Nanobody variants against a Fannyhessea vaginae toxin glutamine deamidase domain protein

The target was a toxin glutamine deamidase domain-containing protein from Fannyhessea vaginae, possibly a single domain of it.

Target sequence: MGAFRGAKTDVVGARTRKKAEENLVNKMKSYGEGSRAIVCVQWNGNASGHVFNAEYKNSKMFYRDAQTGKNVNIQHYLSMARPQSVGLVRTDNLRLSDRIRNFVTQTRR

The binder was a 124-residue nanobody with this starting sequence: EVQLLESGGGEVQPGGSLRLSCAASGFTFSNYFMSWYRQAPGKQREWVSIIFPGGSTAYAESVKGRFTISRDNAKNTLYLQMSSLRAEDTAVYYCARFFFGFPDDDDDDGYDYWGQGTLVTVKP

Computed backbone of the complex, before any changes:
């Protein structure tokens, strides 16, 4: 059984920490007001990393630790991260709804 | 070709446990962010959990403390250990591949992929 191919992955990493943060913010803005995503980073110098929540609301970014819900200092986390490793997995409904609709159509042939 | 095959679903009593597996092939499994999603009857598909190549994890609030995502890179297998199951956990569970590669890195096709799903039913 094969897998269903989805959309292109949302890559926000960059050569610099400043640019990676800019890419992240711009991508969230393009999703629109109230967008939410999981942000993934790898630490500089090893294979481990961290995951946190991002929300774009009232024209501002909010970052929260995925386990504790507490606010995250994004600049602090990025200072320890590989800026090329910043990834984004959308958690609001727009992209998921598109995949659900396509999947249901294919399974009802 | 990319293959993702979920298994381990079935019927279970409330409070019970199940372990879902997702056998992966056709790509370098250890390089990818892997996730579980689920779709309950009459509802939109929702995100459940993600695990990152280095082992960091995150969970949807509704499953935090009850579900554990893990991976075995030697076996190319993703797992979801579910415990304290509730009626609202009834859904088809999907394995998904996501890649957050570097902009300049050459890689396979750079797309997200989804499995066919495995059904979990928590009986009343």
């Amino acid at each position: 059984m094969g897998a269903f191919r989805g959309a292109k992955t949302d890559v926000v990493g960059a050569r610099t920490r400043k640019k990676a943060e800019e890419n992240l913010v711009n991508k969230m803005k393009s999703y629109g007001e109230g967008s939410r995503a999981i942000v993934c980073v790898q630490w500089n110098g090893n294979a481990s990393g961290h995951v946190f929540n991002a929300e774009y609301k009232n024209s501002k970014m909010f970052y929260r630790d995925a386990q504790t819900g507490k606010n995250v200092n994004i600049q602090h986390y990025l200072s320890m991260a590989r800026p090329q490793s910043v990834g984004l997995v959308r958690t609001d409904n727009l992209r998921l709804s598109d995949r659900i609709r396509n999947f249901v159509t294919q399974t009802r042939r | 070709e990319v293959q993702l095959l979920e298994s381990g679903g079935g019927e279970v009593q409330p409070g019970g446990s199940l372990r879902l597996s997702c056998a992966a092939s056709g790509f370098t499994f250890s390089n990818y962010f892997m996730s579980w999603y689920r779709q309950a009857p009459g509802k939109q598909r929702e995100w459940v959990s993600i695990i990152f190549p280095g082992g960091s994890t995150a969970y949807a609030e509704s499953v935090k403390g009850r579900f554990t995502i893990s991976r075995d890179n030697a076996k190319n297998t993703l797992y979801l250990q579910m415990s304290s199951l509730r009626a609202e956990d009834t859904a088809v569970y999907y394995c998904a591949r996501f890649f957050f590669g570097f902009p300049d890195d050459d890689d396979d096709d750079g797309y997200d992929y989804w499995g066919q799903g495995t059904l979990v039913t928590v009986k009343p």

Numbering is sequential along each chain and follows no antibody scheme. The site comprised the target's N-terminal segment through Val11, a strand surface including Ile38, Cys40, Gly49 to Val51, Gly87 and Val89, and neighbouring loops. All structures and binding effects described here were predicted by computation, and none was measured. Each variant was made from and compared with the current lead, initially the starting design.

1. F99P replaced a CDR3 phenylalanine whose backbone hydrogen-bonded to target Thr9. Upon this substitution, the complex was predicted to form less readily, and Phe99 stayed. No reliable binding geometry emerged. Proline lacks an amide hydrogen and restricts the backbone, either of which may have disturbed the loop, as could losing the aromatic ring.

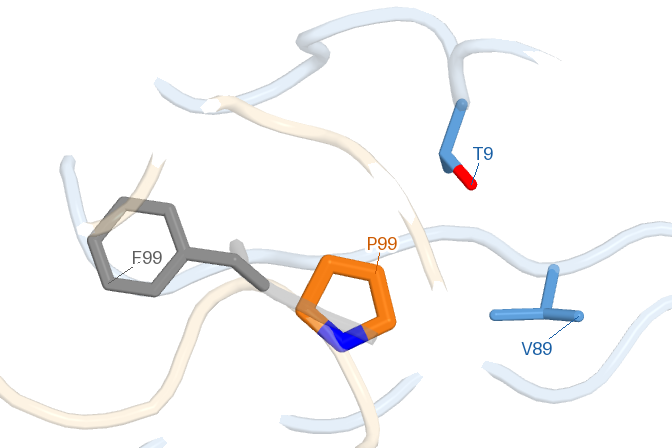
F99P beside target Thr9 and Val89, with the old side chain gray, the new one orange and target residues blue. These views use one predicted model apiece and draw its polar contacts as dashes; the text follows the consensus of the predictions, so the two can differ.

2. I50L and F52K in CDR2 were combined with F102T in CDR3. Phe52 had rested against target Cys40, Ser48 and Gly49, while Ile50 and Phe102 only grazed target Cys40 and Arg82, respectively. Swapped into the current lead, the set impaired predicted binding and was dropped. The new contacts were uncertain. Lysine may have been costly against an uncharged patch, but its effect was not isolated.

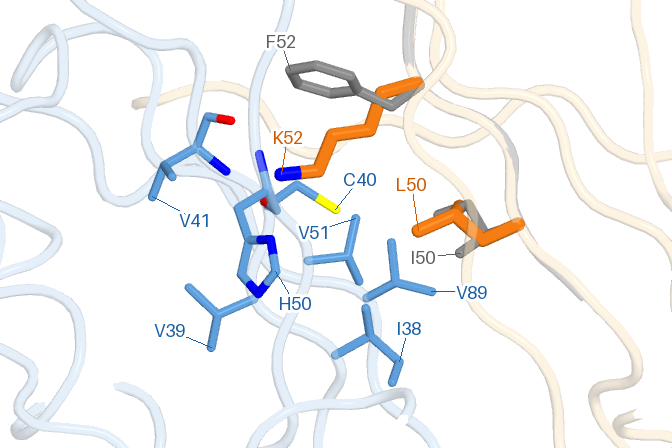
F52K and I50L laid onto the earlier design's pose, near target Ile38, Cys40, His50 and Val51.

3. P53L, G54R and F100H came together. Pro53 and Gly54 had lightly contacted the target's Ala47–Ser48 loop, and Phe100 had lain against target Thr9 and Gly87. Carrying these substitutions, the binder was expected to attach less firmly, and none was kept. It could not be placed reliably, leaving CDR2 crowding and poorer hydrophobic packing at position 100 as possibilities.

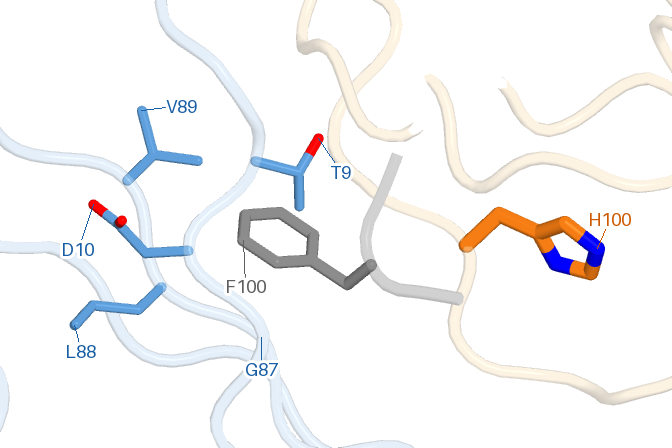
F100H with target Thr9, Gly87 and Val89.

4. D112W altered a CDR3 aspartate that paired its backbone with target Gly6 and Ala7 and hydrogen-bonded to Thr9. With tryptophan, the modelled complex seemed more loosely bound, so Asp112 remained. The arrangement was unresolved, but a bulky indole plausibly fitted badly where the two main chains ran close together.

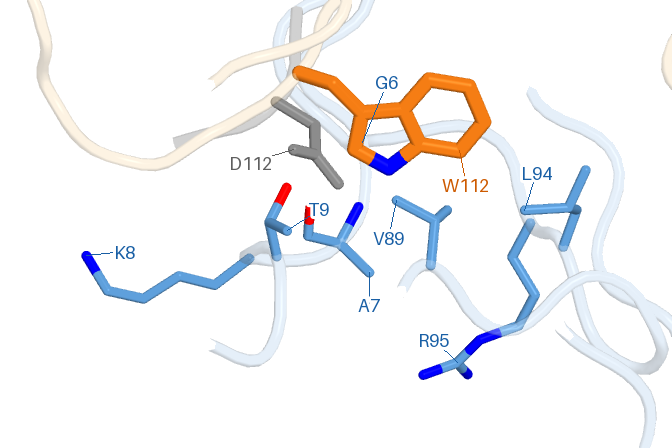
D112W with target Gly6, Ala7, Lys8 and Thr9.

5. P53Y put a large aromatic residue where proline had just brushed target Ala47. It likely made the nanobody a looser binder than the current lead, by prediction, and was set aside. No dependable contacts were available, though the CDR2 turn may have lacked room for the ring.

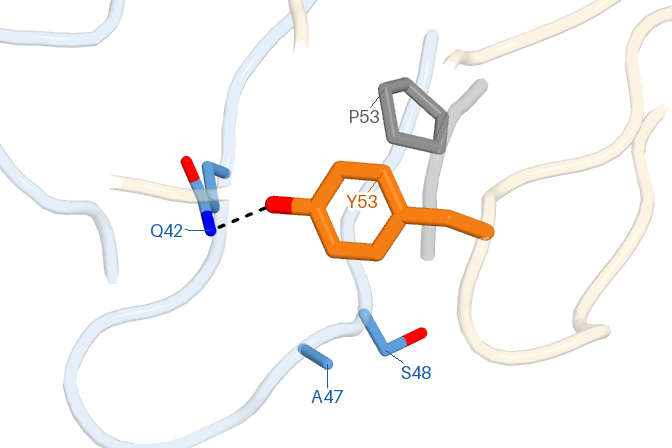
P53Y with target Gln42, Ala47 and Ser48.

6. Y111F removed the hydroxyl from a CDR3 tyrosine lying against target Arg5 and Lys8. Upon this substitution, the complex was computed to form about as readily, and the current lead stood. The variant's placement was uncertain, but the result suggested that the hydroxyl contributed little.

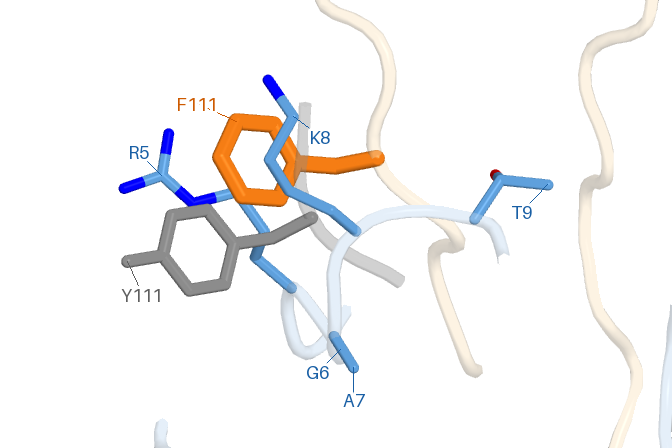
Y111F with the target segment from Arg5 to Thr9.

7. P53S exchanged the proline at the edge of target Ala47 for a small polar residue. Introduced into the current lead, it impaired modelled binding and was not retained. No trustworthy structure explained this. Bulk was an unlikely cause, so serine may have given up proline's rigidity without a compensating interaction.

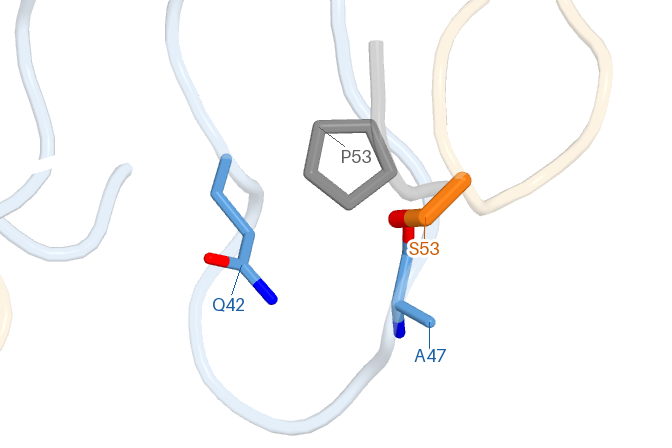
P53S with target Gln42 and Ala47.

8. P103H, Y111W and D112W all fell in CDR3. Pro103 had no persistent target contact, Tyr111 leaned on target Arg5 and Lys8, and Asp112 bonded to target Gly6, Ala7 and Thr9. Carrying all three, the binder was predicted to attach less firmly, and they were discarded. Its position was poorly defined. D112W had been unfavourable alone and could have sufficed here.

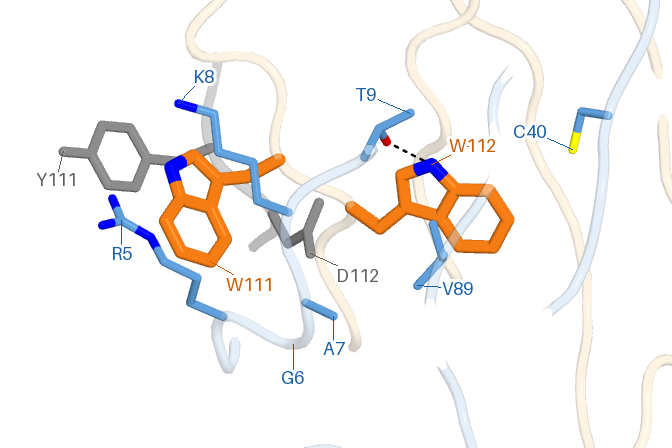
D112W and Y111W with target Arg5 to Thr9, Cys40 and Val89.

9. I50Y enlarged a CDR2 residue that had scarcely reached target Cys40. With tyrosine, the computed complex seemed more loosely bound, and Ile50 stayed. The new contacts could not be assigned, but the longer, rigid side chain may have crowded the target's strands.

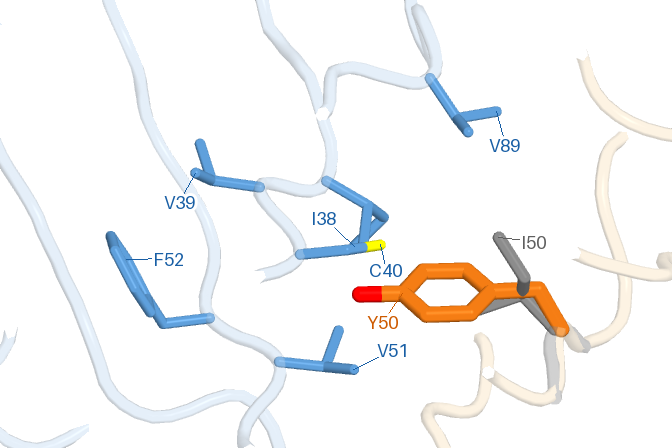
I50Y laid onto the earlier design's pose, near target Ile38, Cys40 and Val51.

10. F52S, F99P and D112E were combined. Phe52 had covered target Cys40, Ser48 and Gly49, the Phe99 backbone had bonded to target Thr9, and Asp112 had held target Gly6, Ala7 and Thr9. The set was predicted to make a far tighter binder, which became the current lead. Ser52 sat against target Gly49 and hydrogen-bonded to its backbone. Pro99 and Glu112 both packed against target Thr9, and Glu112 preserved the aspartate's hydrogen bonds. Elsewhere, binder Val2 gained packing with target Ala3, binder Phe33 with target Val51, and binder Ser56 bonded to target His50, while binder Lys64 lost its bond to the target Gln67 backbone. A smaller residue at 52 may have let CDR2 settle closer, although no variant tested F52S alone.

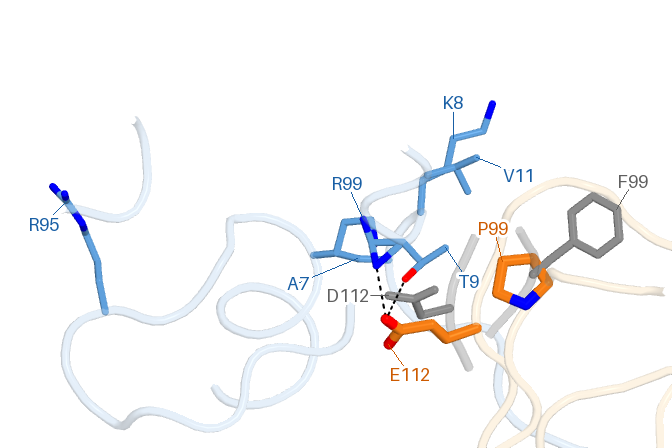
D112E and F99P with target Ala7, Lys8, Thr9 and Val11.

11. P53N and D104E accompanied the reversion E112D. Pro53 had only skimmed target Ala47, Asp104 had no lasting partner, and Glu112 had engaged target Gly6, Ala7 and Thr9. Upon these substitutions, the complex was predicted to form more readily, and all were carried forward. Asn53 hydrogen-bonded to the backbone of target Gly49, which binder Phe33 now also contacted, and Glu104 formed a salt bridge with target Arg82. Asp112 kept the hydrogen bonds but lost the packing against Thr9. Asparagine's amide may have supplied bonding that serine could not, and glutamate's extra methylene probably helped it reach the arginine, but their contributions were not separated.

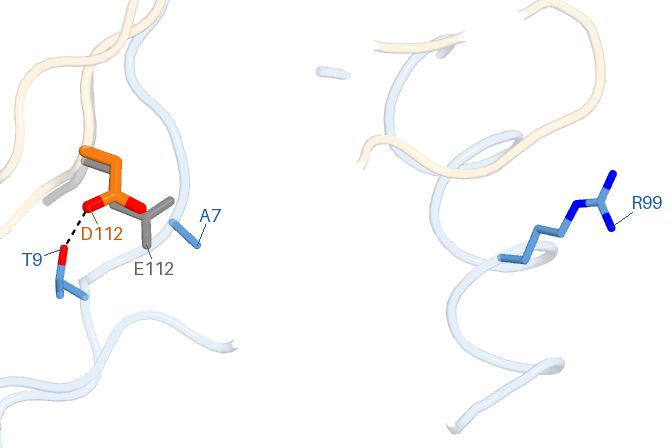
E112D with target Ala7, Thr9 and Arg99.

12. N53L, S56G and Y113R each replaced a hydrogen-bonding residue. Asn53 had bonded to the target Gly49 backbone, and Ser56 to target His50 and the Val51 backbone. Tyr113 had lain against target Ala3 and Arg5, bonding to the latter. Swapped into the current lead, the trio impaired predicted binding and was rejected. Leu53 met target Gln42 and Ser48 without the hydrogen bond, Gly56 hardly reached target Val51 and Gln67, and binder Phe33 lost contact with target Gly49. Arg113 lay against the like-charged target Arg5. Lost polar bonds and repulsion were both plausible costs.

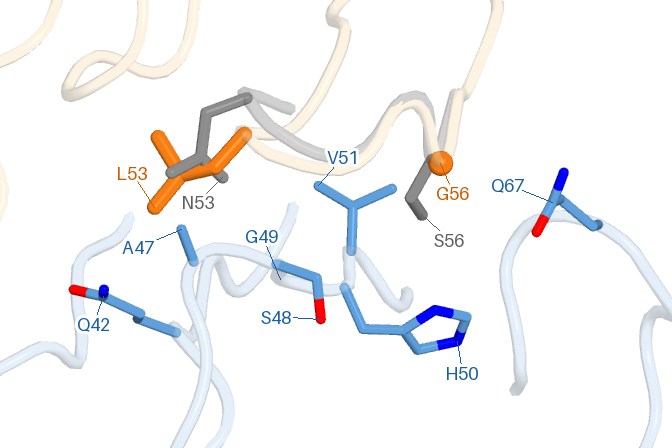
N53L and S56G with target Gln42, Ser48, Gly49, His50 and Val51.

13. P99F restored phenylalanine where proline had rested on target Thr9. Carrying it, the binder was expected to attach more firmly, and this variant became the current lead. Phe99 now packed against target Val11. Binder Thr57 gained a hydrogen bond to target Gln67, while binder Leu5 lost contact with target Met1. Phenylalanine had thus outranked proline in two backgrounds, perhaps through greater hydrophobic reach or a less constrained backbone, suggesting that variant 10 had advanced despite F99P.

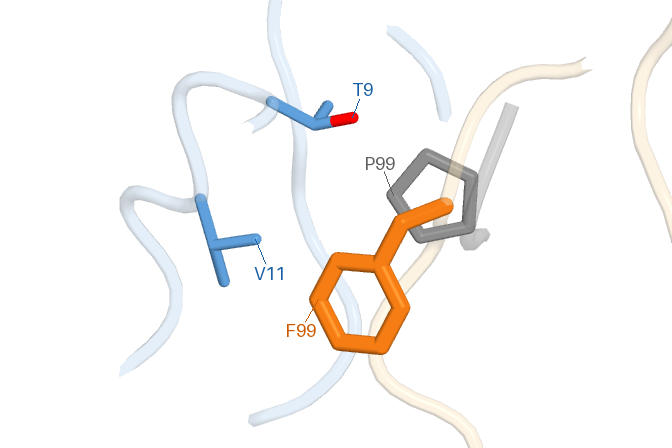
P99F with target Thr9 and Val11.

14. I50Y, S52Q and S56Y enlarged three CDR2 side chains. Ile50 had contacted target Val51, Ser52 had bonded to the target Gly49 backbone, and Ser56 to target His50 and Val51. With these substitutions, the modelled complex seemed far more loosely bound, and the current lead was unchanged. No clear binding mode emerged. Crowding along the target strand would fit both this result and that of I50Y alone.

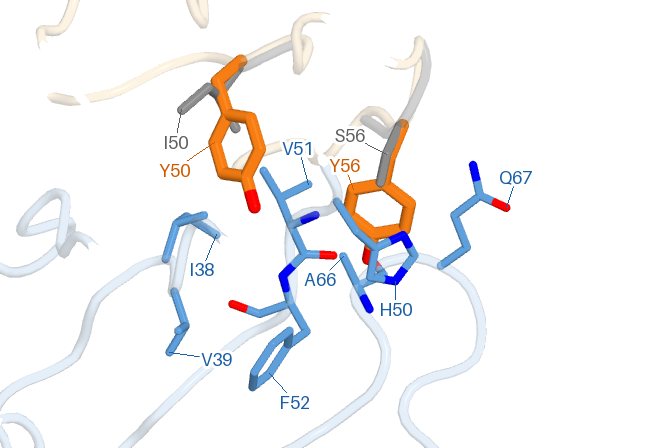
S56Y and I50Y laid onto the earlier design's pose, near target Ile38, His50, Val51 and Gln67.

15. F98P, F99H and E104A changed CDR3, where Phe98 had pressed against target Val89, Phe99 against target Val11, and Glu104 had paired with target Arg82. Together they likely made a far looser binder, by computation, and were not kept. Pro98 and Ala104 had no stable target contacts, and His99 made a backbone hydrogen bond to target Thr9. Binder Ala58, Phe100 and Phe102 gained packing with target Ile38, Leu88 and Gln84, respectively. This apparently could not offset losing the salt bridge and the aromatic cover over the valines.

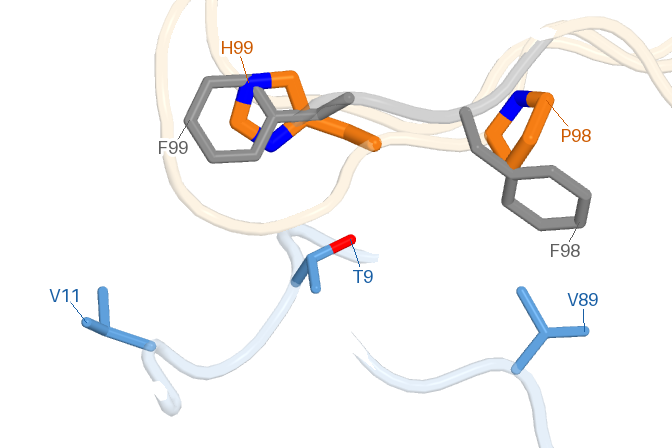
F99H and F98P with target Thr9, Val11 and Val89.

16. G54N added a side chain to a CDR2 glycine in marginal contact with target Ser48 and Gly49. Upon this substitution, the complex was predicted to form far less readily, so Gly54 stayed. Asn54 nevertheless packed against target Ser48 and hydrogen-bonded to it, so the contacts did not explain the result. The turn may have depended on glycine's conformational freedom.

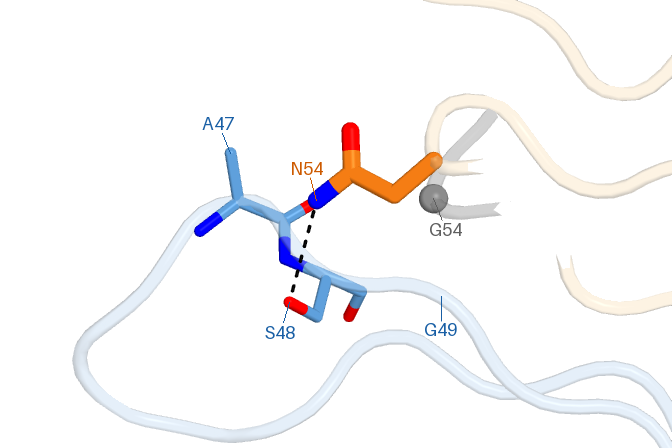
G54N with target Ala47, Ser48 and Gly49.

17. T57V, F100M and Y111R were made together. Thr57 had hydrogen-bonded to target Gln67, Phe100 had covered target Cys40 and Gly87, and Tyr111 had lain along target Arg5 and Lys8. Placed in the current lead, they greatly impaired predicted binding and were dropped. Val57 only brushed target Val51 and Ala66, Met100 retained Cys40 alone, and Arg111 had no consistent partner. The binder shifted, losing the backbone bonds from its Val2 to target Ala3 and its Asp112 to target Gly6, as well as the packing of its Leu4 against Ala3. Repulsion between Arg111 and the target's basic N-terminal segment may have contributed, alongside the lost hydroxyl and aromatic rings.

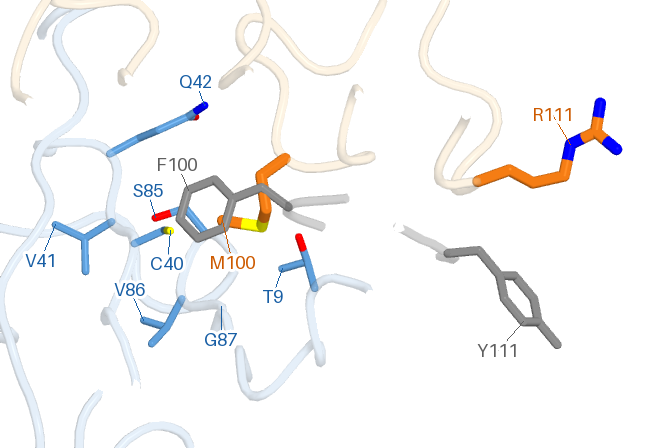
F100M and Y111R, with target Thr9, Cys40, Gln42 and Gly87 drawn.

The best design overall was variant 13, which differed from the start by F52S, P53N and D104E. It was predicted to bind far better than the start, and its interface was modelled with confidence.

Final sequence: EVQLLESGGGEVQPGGSLRLSCAASGFTFSNYFMSWYRQAPGKQREWVSIISNGGSTAYAESVKGRFTISRDNAKNTLYLQMSSLRAEDTAVYYCARFFFGFPEDDDDDGYDYWGQGTLVTVKP

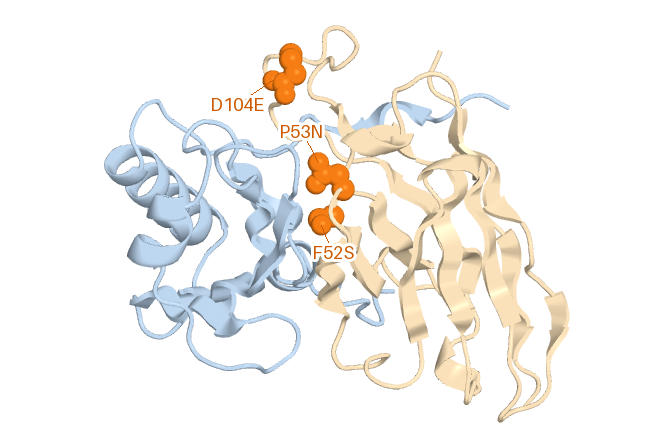
The whole final complex, with the target pale blue, the binder pale orange and side chains that differ from the start as orange spheres.

The predictions favoured a binder that paired its backbone with the target's N-terminal segment, through binder Val2, Gly110, Asp112 and Trp114. Position 112 accommodated aspartate or glutamate, and position 111 tyrosine or phenylalanine. Aromatic residues at binder positions 98, 99 and 100 covered target Val89, Val11, Cys40 and Gly87, while acidic binder Glu104 and Asp109 met target Arg82 and Arg5. In CDR2, the favoured arrangement was compact and polar, with Ser52, Asn53, Ser56 and Thr57 hydrogen-bonding to the target's Gly49–Val51 strand and Gln67, supported by Ile50 and Gly54.

Single substitutions argued against tyrosine at binder position 50, tyrosine or serine at 53, asparagine at 54, proline at 99 and tryptophan at 112. Less directly, the combined variants argued against enlarging the CDR2 serines, removing the phenylalanines at 98 to 100, and placing positive charge beside target Arg5 and Lys8.